The binder covered a largely nonpolar surface of a rhodanese domain-containing protein from Streptomyces. This surface took in the N-terminal helix, the loop after it, and an exposed strand edge leading into a loop that carried acidic residues. No experimental measurements entered this work, and all structures and effects on binding were computational predictions.

Target sequence: MKRALERAARAPVIVHPPCTGGRRVTLYGQDLGRALRRGDVAAYLRRAGFVTAEFAWDDTGLIEWREGGPDVWSTP

Starting binder sequence (87 residues): SVVVFELSEEAIEKAKKIAKDQAEKIEELVEIIKKGKGALIIRISGNNVMLSAFDKNGNILKGYIAKLKKPSPETTTYIIKYKEENQ

Backbone model:
């Protein structure tokens, strides 16, 4: 709880920089796994218990894309 | 900005005003945080609202990501915490 509150000013979902195996995804600092596509991030959120309406992946206040936008998934 | 309240009827009503059109989801999640003795985080950004209910250990119990009818001019985080009563 305390760690989630300390991160309250940050975007809840962070998609970390692309690596050879994809991008690490955290939710309130908790590691959900690696994603190779946008749909993997959605699946992780649903597995974590989120009911999502169809929403755009471009909302940077909810999802922070570090070192690459939603179309970049691994290093060349 | 981040605003934190302890769970109360006033805090619930403020949350319903902040997260317009999400009143039923907020009521559901408030009941969940009462059982889990955790917190509800409401984040409003752009065209979206994200509602996240936690237990006392910081595990996510349930959440919603929904569209706002009107975009928010500010990113706001509103938190309702369950106050654990020491016996």
């Amino acid at each position: 709880m305390k760690r989630a509150l300390e991160r309250a000013a940050r975007a809840p979902v962070i998609v970390h920089p692309p690596c050879t195996g994809g991008r690490r995804v955290t939710l309130y600092g908790q590691d959900l796994g690696r994603a190779l596509r946008r749909g993997d991030v959605a699946a992780y959120l649903r597995r974590a218990g989120f009911v999502t309406a169809e929403f755009a992946w471009d909302d940077t206040g909810l999802i922070e894309w570090r070192e690459g936008g939603p179309d970049v998934w691994s290093t060349p | 900005s981040v605003v934190v309240f302890e769970l109360s009827e006033e805090a619930i009503e403020k949350a319903k005003k902040i997260a317009k059109d999400q009143a039923e989801k907020i009521e559901e999640l408030v009941e969940i945080i009462k059982k889990g003795k955790g917190a509800l985080i409401i984040r409003i950004s752009g065209n979206n609202v994200m509602l996240s209910a936690f237990d006392k250990n910081g595990n996510i119990l349930k959440g919603y990501i929904a569209k706002l009818k009107k975009p928010s001019p500010e990113t706001t985080t509103y938190i309702i915490k369950y106050k654990e009563e020491n016996q």

Each step made one substitution in the binder and was judged against the template, the best design up to that point. At the outset, binder strands 2 and 3 lay across the nonpolar surface, while strand 4 paired with the target backbone around V51.

G38→R was expected to reduce affinity. The glycine sat in a binder loop and only grazed target M1. Arginine found no lasting partner, and binder S45 lost contact with target L62. These small changes did not clearly explain the result, although the loop may have relied on the flexibility of glycine.

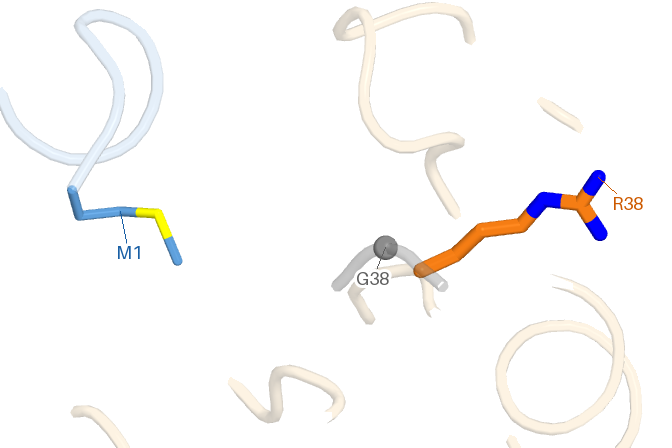
G38→R near target M1, with the old side chain in gray, the new one in orange and target residues in blue. Only one of the repeated predictions is pictured each time, with dashes for its possible hydrogen bonds; a bond that most other predictions lack is treated as absent in the text.

I65→L, on strand 4, left predicted affinity about the same. Isoleucine had rested against target F50, T52 and F55. Leucine kept the F55 contact and the backbone hydrogen bond to target V51 but gave up F50 and T52. The site appeared to accept either aliphatic shape, and the template was retained.

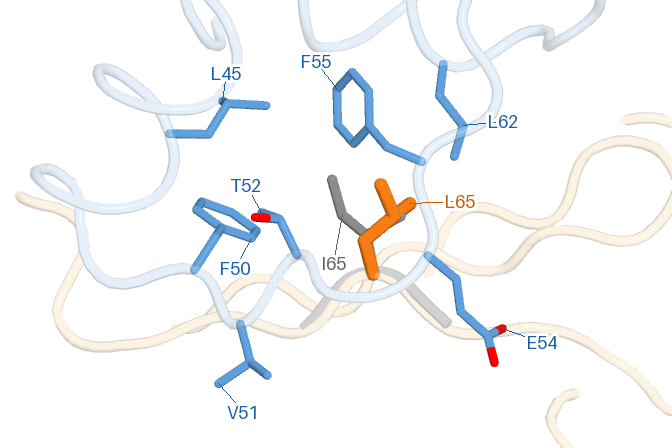
I65→L among target F50, V51, T52, F55 and L62.

R43→W was predicted to destabilize the complex. From strand 2, arginine had donated hydrogen bonds to the backbone of target A8, R10 and G61 while lying against P12 and L62. Tryptophan made only packing contacts, with P12, G61 and L62, and binder S45 lost its hydrogen bond to target D59. New packing elsewhere, such as binder I41 against target Y28, evidently did not make up for the lost polar bonds.

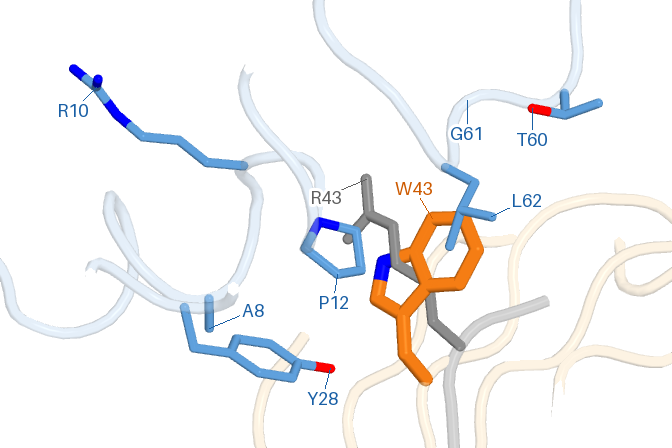
R43→W beside target A8, R10, P12, G61 and L62.

G46→K was expected to enhance affinity, and the variant became the template. In the loop between strands 2 and 3, glycine had been only marginally in contact with target D59. After the substitution, the backbones of binder K46 and N47 both bonded to D59, and binder N48 gained contact with target F55 and a hydrogen bond to the backbone of A56. Binder R43 and S45 lost contact with target L62. Since no salt bridge from the lysine appeared, the gain probably came from a better seated loop.

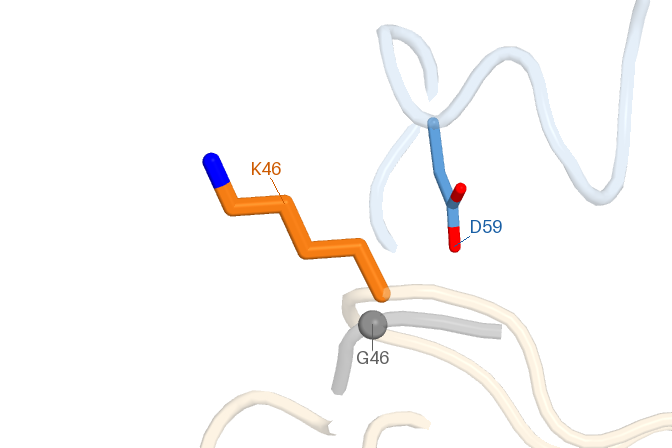
G46→K next to target D59.

For T77→R, on strand 5, the prediction was reduced affinity. Threonine had both touched target A8 and hydrogen-bonded to its backbone, whereas arginine only touched it. Binder V2 and V4 gained contact with target L5, but the salt bridge from binder K67 to target E54 was lost, as was the contact of binder F54 with target A4. A short hydroxyl side chain seemed better matched to this close approach than a long, flexible one.

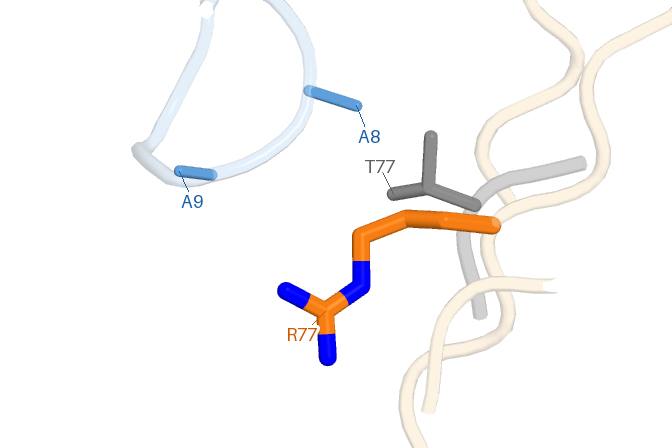
T77→R facing target A8 and A9.

I79→Y, also on strand 5, was predicted to destabilize the complex. Tyrosine preserved the isoleucine's contact with target L5 and additionally reached M1. Across the interface, however, binder K67 lost its backbone pairing and packing with target E54, and binder N48 parted from target A56. The larger ring may have shifted the binder enough to loosen these distant contacts.

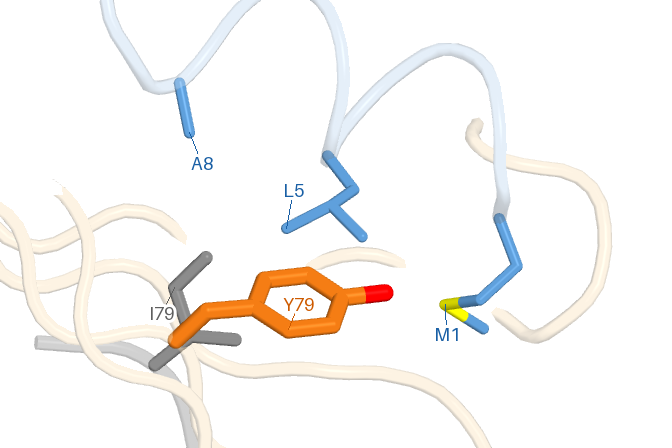
I79→Y alongside target M1, L5 and A8.

I65→L, now made in the template containing K46, was expected to enhance affinity and was carried forward. Both residues paired with the backbone of target V51 and A53 and lay against T52 and F55, but leucine exchanged the contact with target F50 for one with L62. Binder R43 also gained a hydrogen bond to the backbone of target A9. The same substitution had earlier been neutral, which suggested that the benefit of leucine depended on the rearranged loop around K46.

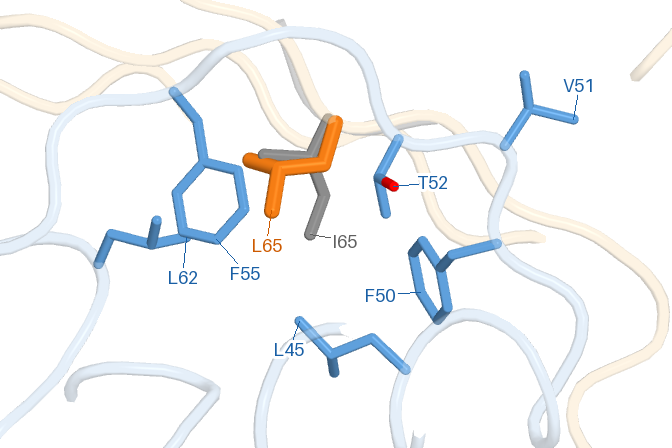
I65→L in the K46 template, with target F50, V51, T52, F55 and L62.

With Q22→Y, predicted affinity was essentially unchanged. Neither residue at this loop position made lasting contact with the target, so the aromatic ring had nothing to engage. Binder I41 lost contact with target A4 at no evident cost, and the substitution was not kept.

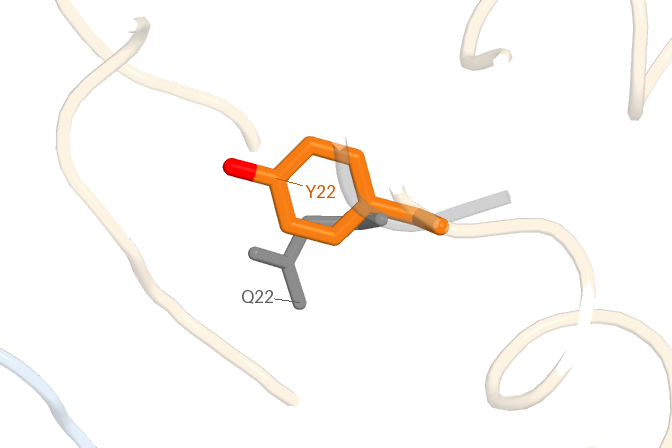
Q22→Y, with no target residue near enough to be shown.

D21→E was predicted neither to stabilize nor to destabilize the complex appreciably. It lengthened an acidic side chain in the same loop, which remained clear of the target. Binder N48 no longer touched target F55, and the template stayed as it was.

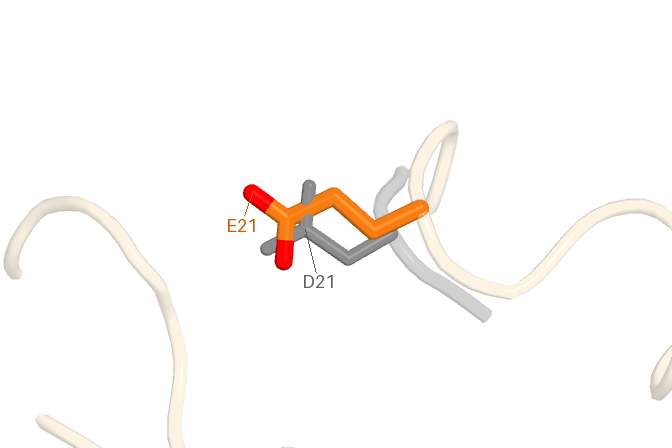
D21→E, with no target residue in range to be drawn.

N57→M had little expected effect on affinity and was not adopted. Asparagine, in the loop after strand 3, only brushed target M1, and methionine did the same. Added hydrophobicity apparently offered little where the side chain was not pressed against a partner.

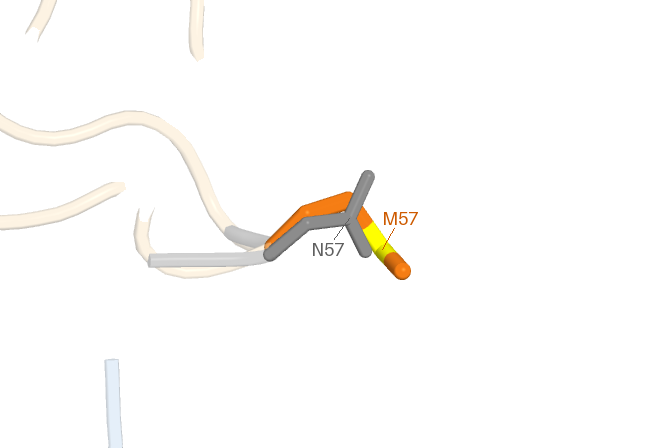
N57→M, shown without any nearby target residue.

G63→K was predicted to destabilize the complex severely. The glycine lay on strand 4, where its backbone hydrogen-bonded to the backbone of target G49 and V51. With lysine, no reliable binding arrangement was obtained, so its contacts could not be described. A plausible inference was that the close pairing of the two chains left no room for a long side chain.

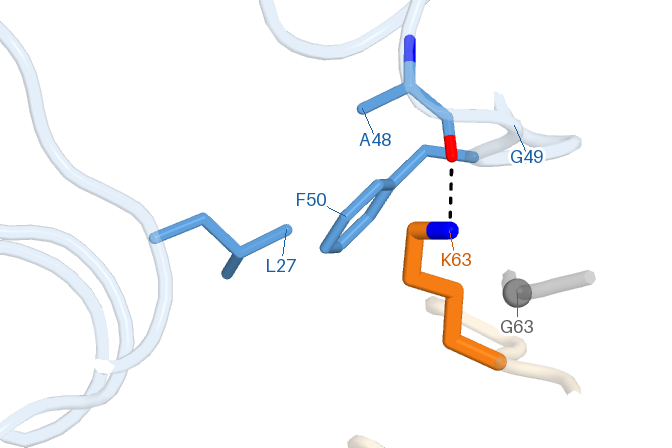
G63→K near target L27, A48, G49 and F50.

A large reduction in affinity was expected from N48→V. At the start of strand 3, asparagine had hydrogen-bonded to target D59 and the backbone of A56, and had nestled against F55, A56 and L62. Valine, whose side chain cannot form hydrogen bonds, retained only the L62 contact. The backbone bonds from binder K46 and N47 to D59 disappeared too, suggesting that the asparagine had held the whole loop in place.

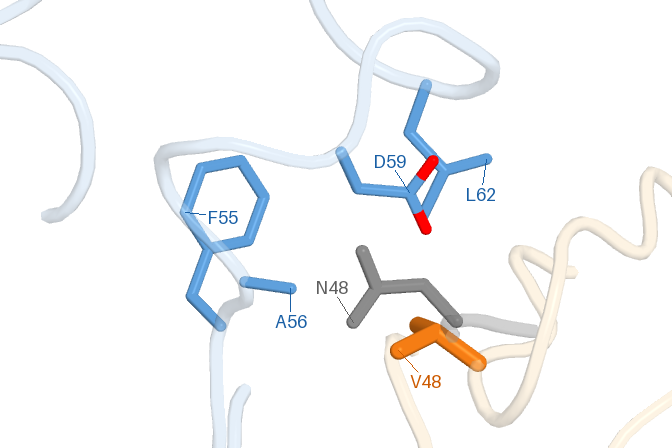
N48→V with target F55, A56, D59 and L62.

R43→K was predicted to destabilize the complex strongly, despite conserving the charge. Lysine still bonded to the backbone of target A8 and R10, touched P12 and added a contact with L62, but the bonds to A9 and G61 were gone. Binder V2 also lost target A8, and binder L65 lost target T52. Lysine and tryptophan had both forfeited the G61 bond, so the broad guanidinium group of arginine was probably needed to bridge the two target loops.

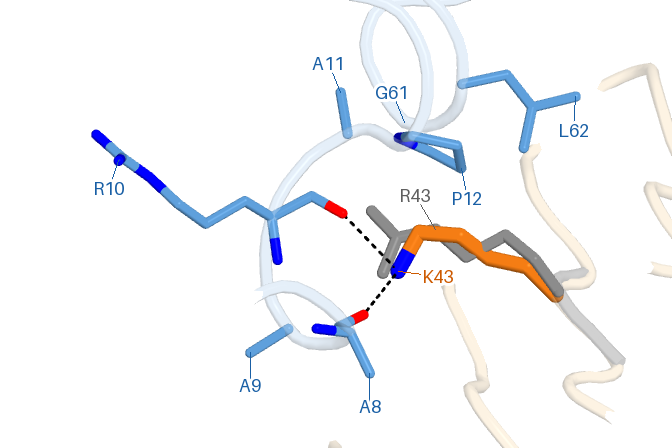
R43→K among target A8, A9, R10, P12, G61 and L62.

K62→M made no appreciable difference to predicted affinity and was set aside. On strand 4, lysine had been at the fringe of target G49 and V51, and methionine stayed at the fringe of G49. Although it adjoined binder G63, this side chain appeared to contribute little, whether charged or not.

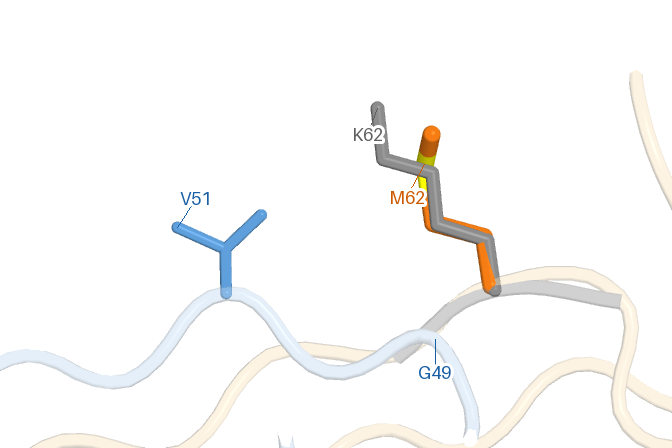
K62→M beside target G49 and V51.

Affinity was expected to remain similar after I41→D. This strand 2 position traded a nonpolar contact with target A4 for a salt bridge to target R7. Binder F54 gained contact with R7 and binder V2 with target L5, while V2 lost target A9, binder A39 lost target M1, and binder R43 lost its bond to the A9 backbone. Gains and losses seemed to cancel, and isoleucine was retained.

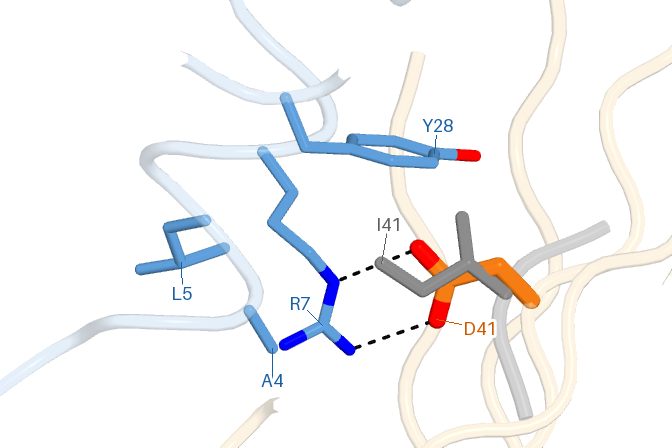
I41→D facing target A4, L5, R7 and Y28.

L65→H was expected to reduce affinity sharply. Histidine kept the backbone bond to target V51 and the contact with F55, and added a hydrogen bond to the backbone of E54. It lost the pairing with A53 and the packing against T52 and L62, while binder K46 and N47 released target D59. The polar ring probably fitted poorly in a site that had accommodated both isoleucine and leucine, disturbing the neighboring loop.

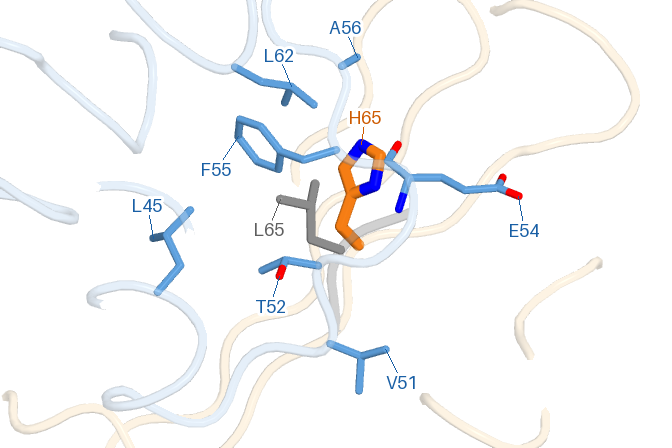
L65→H among target V51, T52, E54, F55 and L62.

L51→I left the predicted stability of the complex about level and was not carried forward. Both isomers, on strand 3, made only glancing contact with target F50. Because side chains alternate along a strand, this one presumably pointed away from the face on which binder M50 and S52 met the target.

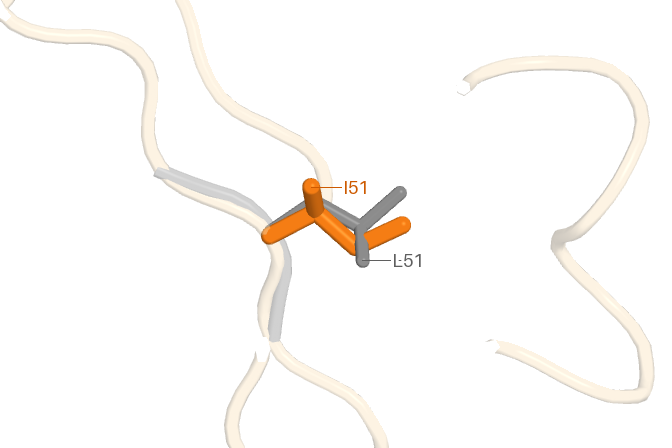
L51→I, with no target residue close enough to appear.

The best design overall was G46→K/I65→L. It was expected to have much higher affinity than the starting binder, and its interface was modelled with confidence.

Final binder sequence: SVVVFELSEEAIEKAKKIAKDQAEKIEELVEIIKKGKGALIIRISKNNVMLSAFDKNGNILKGYLAKLKKPSPETTTYIIKYKEENQ

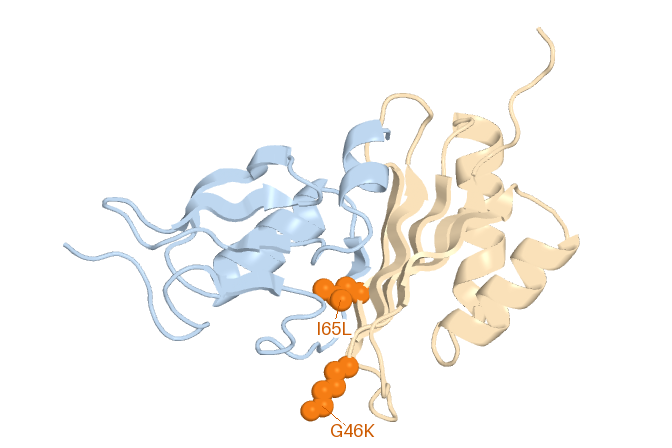
The whole final complex, with the target in pale blue, the binder in pale orange and the side chains of G46→K/I65→L as orange spheres.

Taken together, the predictions favored a binder that satisfied the target's exposed backbone while covering its nonpolar surface. They favored arginine at binder position 43, linking the backbone of target A8–R10 to G61, and asparagine at 48 with lysine at 46, seating the loop on target D59. On strand 4, they favored glycine at 63 for close backbone pairing and an aliphatic residue at 65 against target T52, F55 and L62, with leucine preferred once K46 was present. Threonine at 77 and isoleucine at 79 suited target A8 and L5. Binder M50, S52, F54 and I60 covered the patch around target Y28 and F50, but were never varied.

The predictions argued against larger side chains at binder positions 38, 63, 77 and 79, against replacing R43 even with another cation, and against a nonpolar residue at 48 or a polar ring at 65. The substitutions tried at 21, 22, 41, 51, 57 and 62 brought no predicted advantage, and a new contact or salt bridge was of little help when established contacts were lost along with it.